The target was an integron-associated effector binding protein domain-containing protein from Bacillota.

Target sequence: MQTIIIVLDPGELVNPDLDLRYCVPDRIAELTNDSIRDNGYDYIDTEEHKPGPLMGIWLETEDAGENWPAVLNILQMEKFRGNDLSKSAKIYISDHEADDIENCVLVYPQ

Starting nanobody binder, numbered sequentially like the target: QVQLQESGGGLVQPGGSLRLSCAASGTILGKRAIGWYRQAPGKERELVASISSVGVIDYAESVEGRFTISRDNVKNTLYLQMNSLKPEDTAMYYCRDERGGSWGQGTQVTVSS

Predicted complex (target, then binder):
Amino acid sequence: MQTIIIVLDPGELVNPDLDLRYCVPDRIAELTNDSIRDNGYDYIDTEEHKPGPLMGIWLETEDAGENWPAVLNILQMEKFRGNDLSKSAKIYISDHEADDIENCVLVYPQ
Amino acid sequence: QVQLQESGGGLVQPGGSLRLSCAASGTILGKRAIGWYRQAPGKERELVASISSVGVIDYAESVEGRFTISRDNVKNTLYLQMNSLKPEDTAMYYCRDERGGSWGQGTQVTVSS
């Protein structure tokens, strides 16, 4: 399985809601008919510790390079808890199971 | 594969305290988000508290100020200290590896009025 990670900065969101870590991957799985599935969440410390840690939403899929544009399209088409996540989200991918962004490639924004 | 085992549940009077433990196999504490969830009869499983790999702690509003999550990375054990227990806290309590999706078997907490 391959990895897609949505990275959210709570400081850039109009409504930094805990439910984002559940409703975002659930909606993506629904709209992609489980071709992109929830693989959990965690927080990511950056080298810039202000405004604090980022939220990572992990997704799993068979082909991250093929499928990550669908994730971006969903973030562009829908608001989640009142947020337009496409304004500030970063998307990372890997061709393997990856636990951190350091082993991934940033694909959005370019 | 991560295995999780909860313990410390039981019967307690309202206003009482319990401390739940979750023993994790492997070295996931400090490397992954882990949380406590609960499920009362006829209800959906809900978040109680979580602690991220970087130490960010989140609580459900219904338990904030009464419950404390903590971890001991040497013992590879997650804890939930529950104070000022109420009958509405009665539920099966589960720990979960938030990245792997693994669940423990659960431990019953019953607060009888």

All structures and binding effects here are computed predictions that would need experimental confirmation.

The first trial made the binder edits S53→Y and R99→K. In CDR2, S53 hydrogen-bonded to target D42. In CDR3, R99 lay against target G40, Y41, D42 and W58, bonded to N39's backbone and formed a salt bridge with target D99. Introducing the pair sharply lowered predicted binding. The variant had no reliable placement on the target; perhaps tyrosine was too bulky for the serine's site.

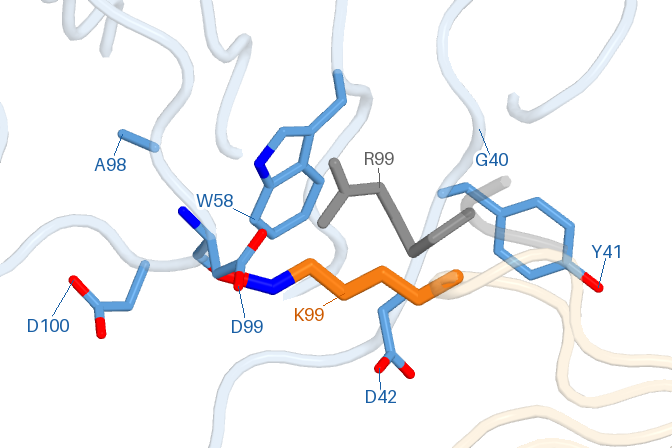
R99→K near target Y41, W58 and D99, with the old side chain gray, the new one orange and target residues blue. Throughout, dashed lines are the polar contacts of just the one model drawn; the description keeps to bonds found in a majority of the models.

The second trial applied S50→G and S52→D in CDR2, where S50 hydrogen-bonded to target R21 and S52 rested against target Y43. Of the two designs, the starting one was the far better predicted binder. No dependable complex emerged. Glycine could not supply the hydroxyl, and aspartate may have been repelled by target D42.

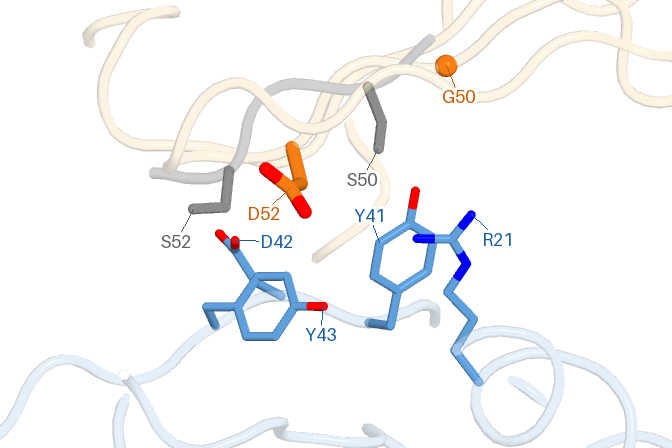
S50→G and S52→D near target R21, D42 and Y43.

The third trial combined V54→R, E98→M and R99→S. Binder V54 touched target Y43 and D45, E98 held target Y41 through hydrogen bonds and close contact, and R99 bridged to target D99. When these edits went in, predicted affinity fell steeply. The binding geometry was uncertain, possibly because CDR3 had given up two charged anchors.

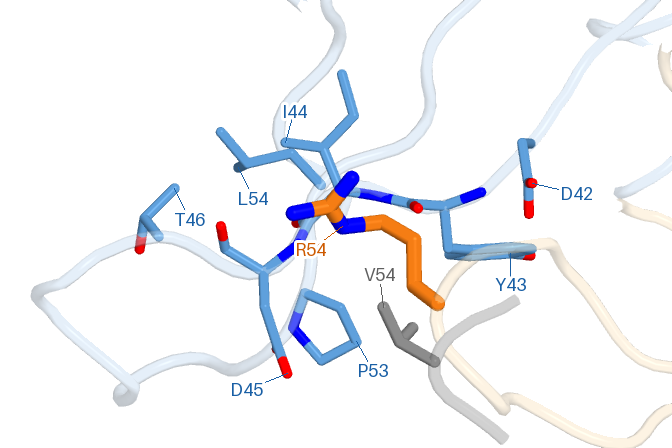
V54→R overlaid on the earlier design's pose, near target Y43 and D45.

The fourth trial tested S50→N and S52→T, again replacing the serines facing target R21 and Y43. With both applied, predicted binding went far down. No convincing arrangement was found. Both replacements were polar but larger, suggesting limited room.

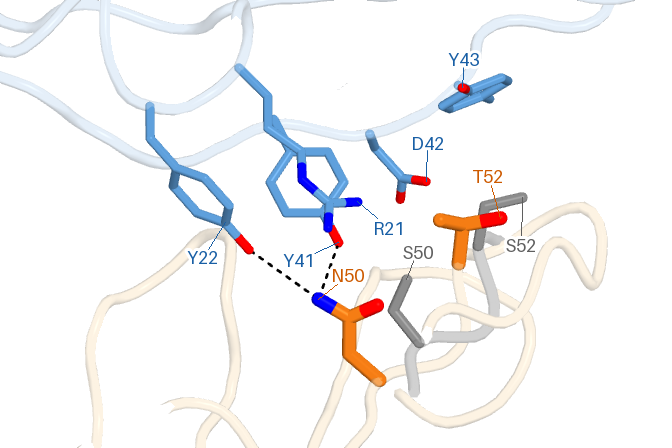
S50→N and S52→T near target R21 and Y43.

The fifth trial made A33→V, R99→K and G100→S. In CDR1, A33 touched target Y41 and D42, R99 spanned target N39 to D99, and G100 had no lasting contact. Introducing the three raised predicted binding, and they were carried forward.

Binder V33 sat against target Y41 and Y43 and formed a backbone-to-backbone hydrogen bond with Y41, while K99 bridged to target E97 and D99. Binder K31 gained a salt bridge to target D99, and R32 a bond to N39's backbone. These gains apparently outweighed the loss of S50 and D58 contacts with target R21 and L18. The lysine's acceptance here cast suspicion on Y53 in the first trial.

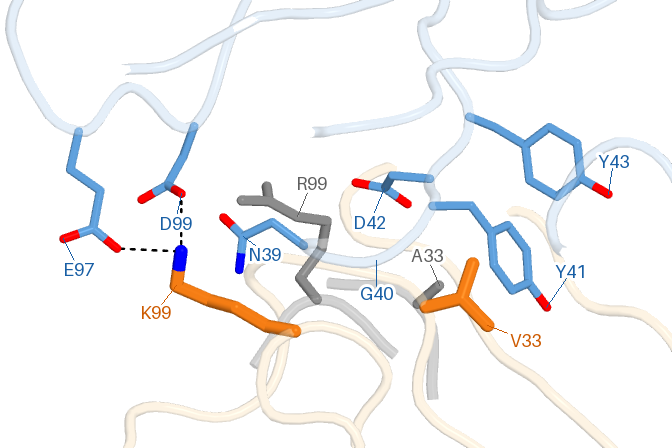
A33→V and R99→K near target Y41, Y43, E97 and D99.

The sixth trial tried V33→F and S52→Y, at two binder positions touching target Y43. The best design so far was much the stronger predicted binder of the two. The variant could not be placed with confidence; two added rings probably crowded the target's tyrosines.

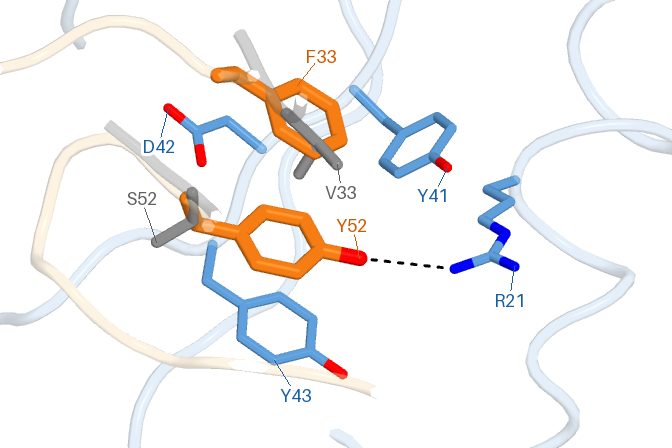
V33→F and S52→Y near target Y41 and Y43.

The seventh trial exchanged basic residues in CDR3 with R96→K and K99→R. Binder R96 grazed target Y22, and K99 paired with target E97 and D99. When the exchange was made, predicted affinity dropped greatly. No trustworthy complex resulted. Charge was conserved, so side-chain shape may have mattered.

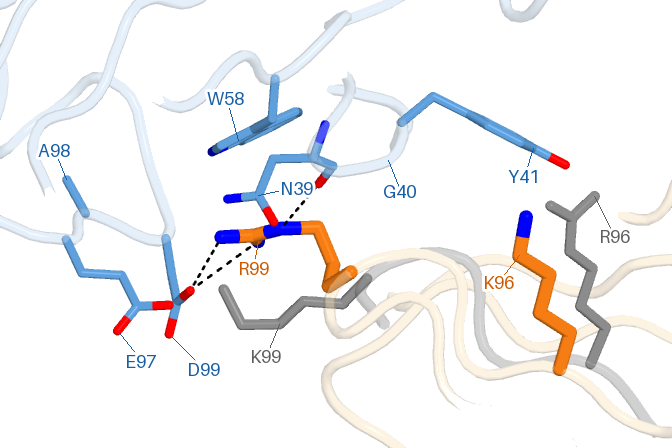
R96→K and K99→R, with target N39, E97 and D99 shown.

The eighth trial combined V33→I, S52→Y and R96→V. Binder V33 and S52 met target Y43, while R96 brushed target Y22. With these applied, predicted binding declined steeply. The variant's position was unresolved. Tyrosine at 52, shared with the sixth trial, was a plausible but unproven cause.

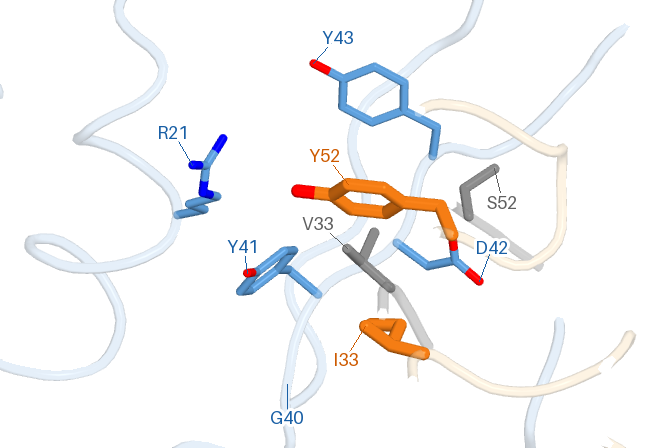
V33→I and S52→Y near target Y41 and Y43.

The ninth trial made K31→G and S53→T. Binder K31 formed a salt bridge with target D99, and S53 bonded to target D42. Introducing these edits greatly lowered predicted binding. T53 kept the hydrogen bonds, but G31 only skimmed target D42, and binder R32 lost contact with target G40. The missing salt bridge seemed the likelier cause.

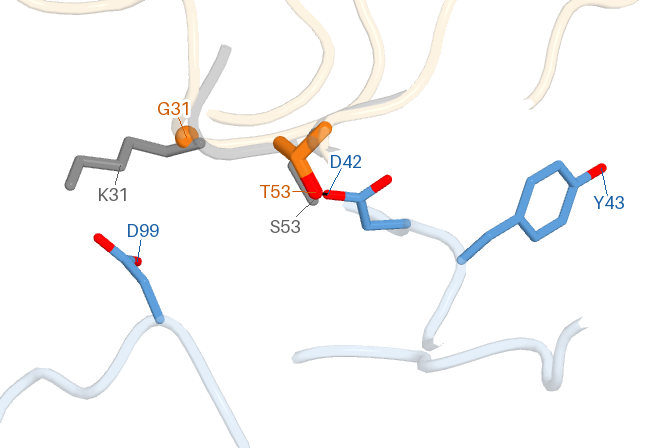
K31→G and S53→T near target D42 and D99.

The tenth trial paired S53→N with R96→K, changing the hydrogen-bond partner of target D42 and a slight contact with target Y22. Between this variant and the best design so far, predictions heavily favored the latter. No reliable geometry emerged; asparagine may have fitted D42 less well than a short hydroxyl side chain.

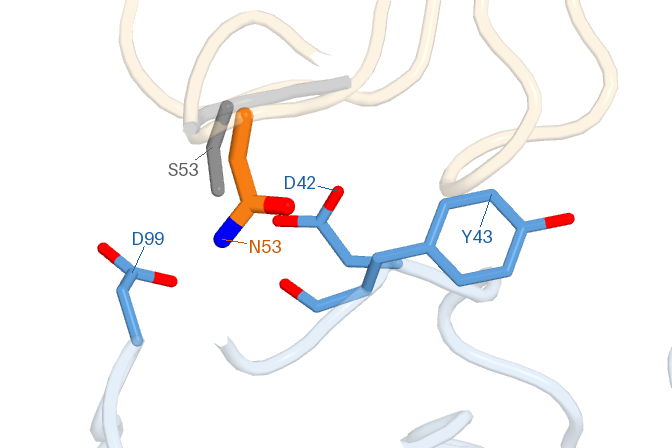
S53→N overlaid on the earlier design's pose, near target D42.

The eleventh trial tested I28→N and V54→E. Binder I28 in CDR1 had no stable contact, and V54 by now only grazed target Y43 and D45. When both went in, predicted affinity rose, and they were kept. E54 hydrogen-bonded to the backbone of target D45, and binder V33 gained contact with target D42. These gains may have offset having two acids close together, although N28, still without contacts, could have contributed indirectly.

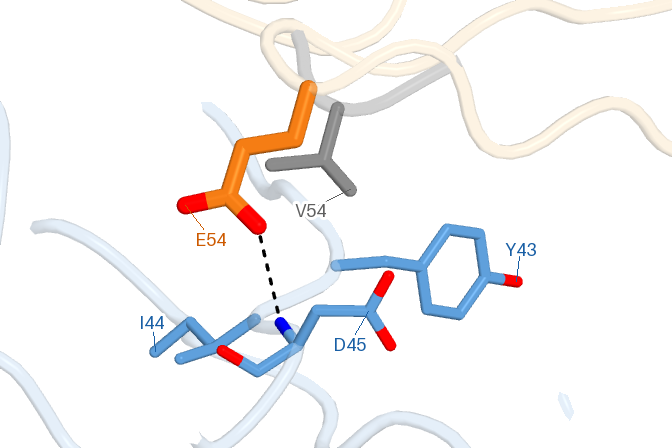
V54→E near target Y43 and D45.

The twelfth trial applied K31→R and R96→K. Binder K31 paired with target D99, and R96 now leaned on target Y22. With these applied, predicted binding went up, and both were retained. R31 bridged to target E97 and D99, K96 hydrogen-bonded to target Y22, and binder V56 touched target P53. Arginine's broad charged tip probably suited the two acids. K96's acceptance suggested that its companion edits had hurt the seventh and tenth trials.

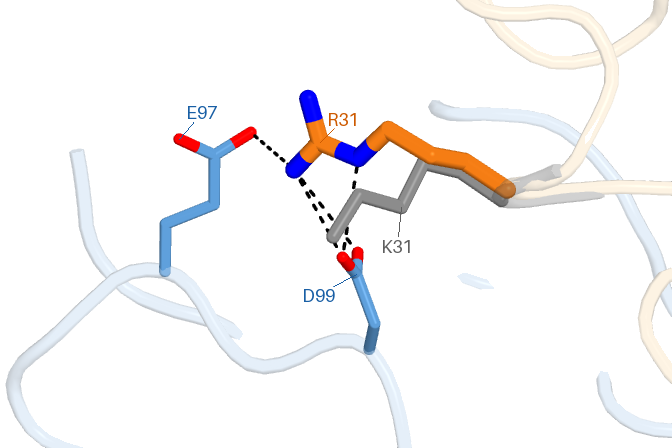
K31→R near target E97 and D99.

The thirteenth trial made S50→L, S52→A and V56→G in CDR2. Binder S50 brushed target Y41 and Y43, S52 met Y43, and V56 touched Y43 and P53. Introducing the three lowered predicted binding drastically. No credible complex formed; added bulk at 50 or lost surface at 52 and 56 could each have spoiled the fit.

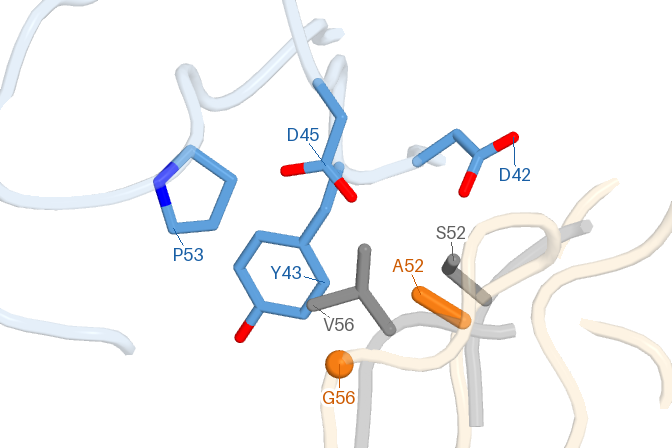
S52→A and V56→G near target Y43 and P53.

The fourteenth trial tried I34→N and V56→L. Binder I34 in CDR1 made no persistent contact, while V56 lay against target Y43 and P53. Of the two designs, the variant was the better predicted binder, and its edits were adopted. L56 contacted only target P53, a suitably nonpolar partner, and N34 had no lasting contact. Binder R32 gained contact with target G40, while K99 lost a bond to target N39. These small shifts did not clearly explain the gain.

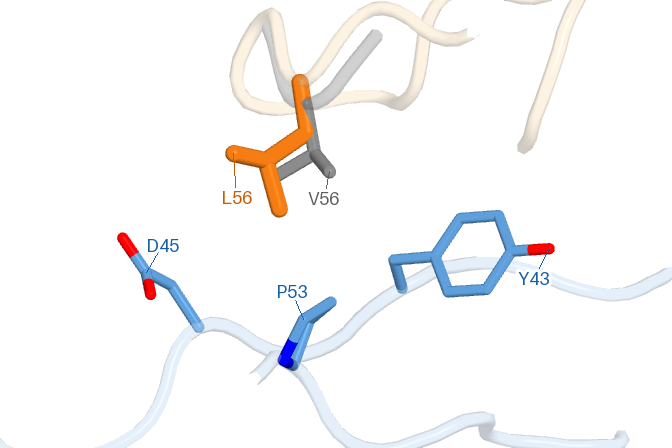
V56→L near target Y43 and P53.

The fifteenth trial combined R31→I, K96→I and E98→L. Binder R31 bridged to target E97 and D99, K96 and E98 hydrogen-bonded to target Y22, and E98 also touched Y41. When these were put in, predicted affinity plunged. I31 still touched target D99 and L98 target Y41, but I96 made no stable contact, and framework Y37 lost its bond to target R21. Nonpolar contact apparently could not replace the polar network.

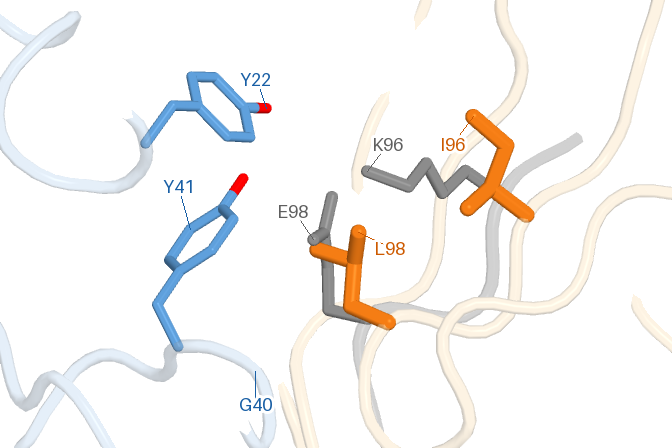
K96→I and E98→L near target Y22 and Y41.

The sixteenth trial made R32→S and E54→H. Binder R32 bonded to target N39, lay along G40, Y41 and W58, and paired with D99, whereas E54 now only skimmed target D45. With both applied, predicted binding went far down. The variant lacked a dependable placement, most likely because serine could not replace the arginine's many contacts.

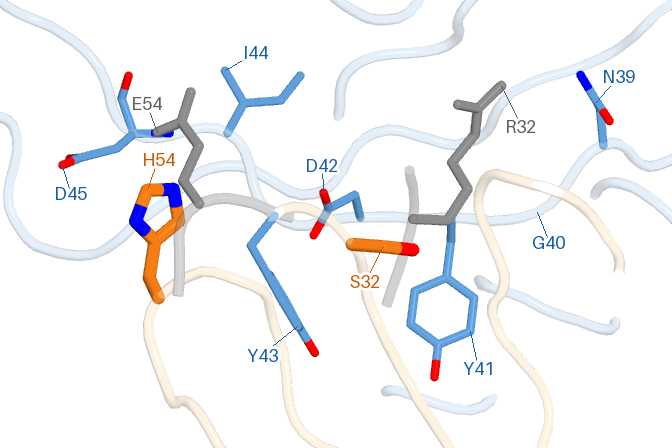
R32→S and E54→H near target N39, Y41 and D45.

The seventeenth trial tested R31→Q and E54→P, replacing the salt bridges to target E97 and D99 and the faint contact with target D45. Introducing the pair lowered predicted binding. Q31 managed a hydrogen bond to target D99, and P54 grazed target D42, Y43 and D45. A neutral amide probably recovered only part of what the positive charge had provided.

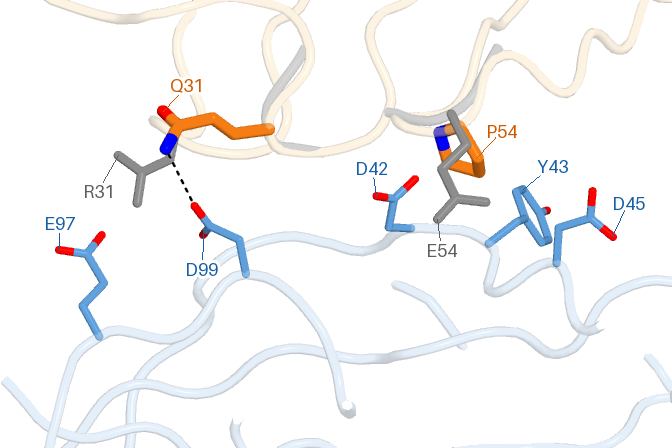
R31→Q and E54→P near target D45, E97 and D99.

The best design overall came from the fourteenth trial and carried I28→N, K31→R, A33→V, I34→N, V54→E, V56→L, R96→K, R99→K and G100→S. It was predicted to bind far better than the start, with a confidently modelled interface.

Final sequence: QVQLQESGGGLVQPGGSLRLSCAASGTNLGRRVNGWYRQAPGKERELVASISSEGLIDYAESVEGRFTISRDNVKNTLYLQMNSLKPEDTAMYYCKDEKSGSWGQGTQVTVSS

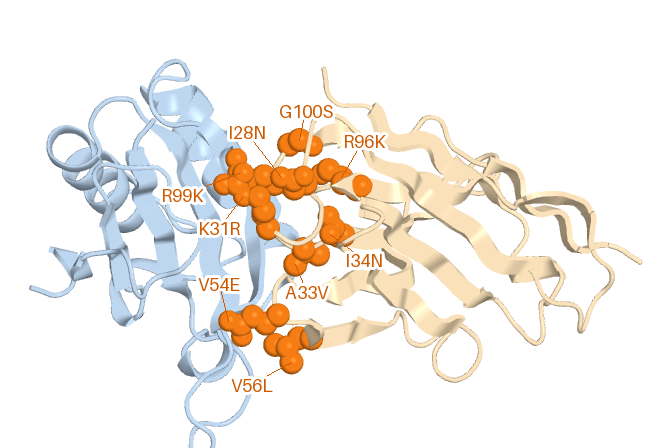
The final complex, with the target pale blue, the binder pale orange and the changed side chains as orange spheres.

For this target, the predictions favored positive charge facing E97 and D99, supplied by binder R31, R32 and K99, with R32 also covering target N39 to Y41 and W58. Along the target's Y41 to Y43 strand, they favored compact side chains: valine at binder position 33 and serines at 52 and 53. Binder L56 offered a nonpolar surface to target P53, while Y37, K96 and E98 provided hydrogen bonds to target Y22.

The predictions disfavored removing charge at binder positions 31, 32 or 99, placing aromatic rings at 33, 52 or 53, replacing the serines at 50 and 52, and making 96 and 98 nonpolar. Because every trial combined edits, these preferences at single positions remained inferences.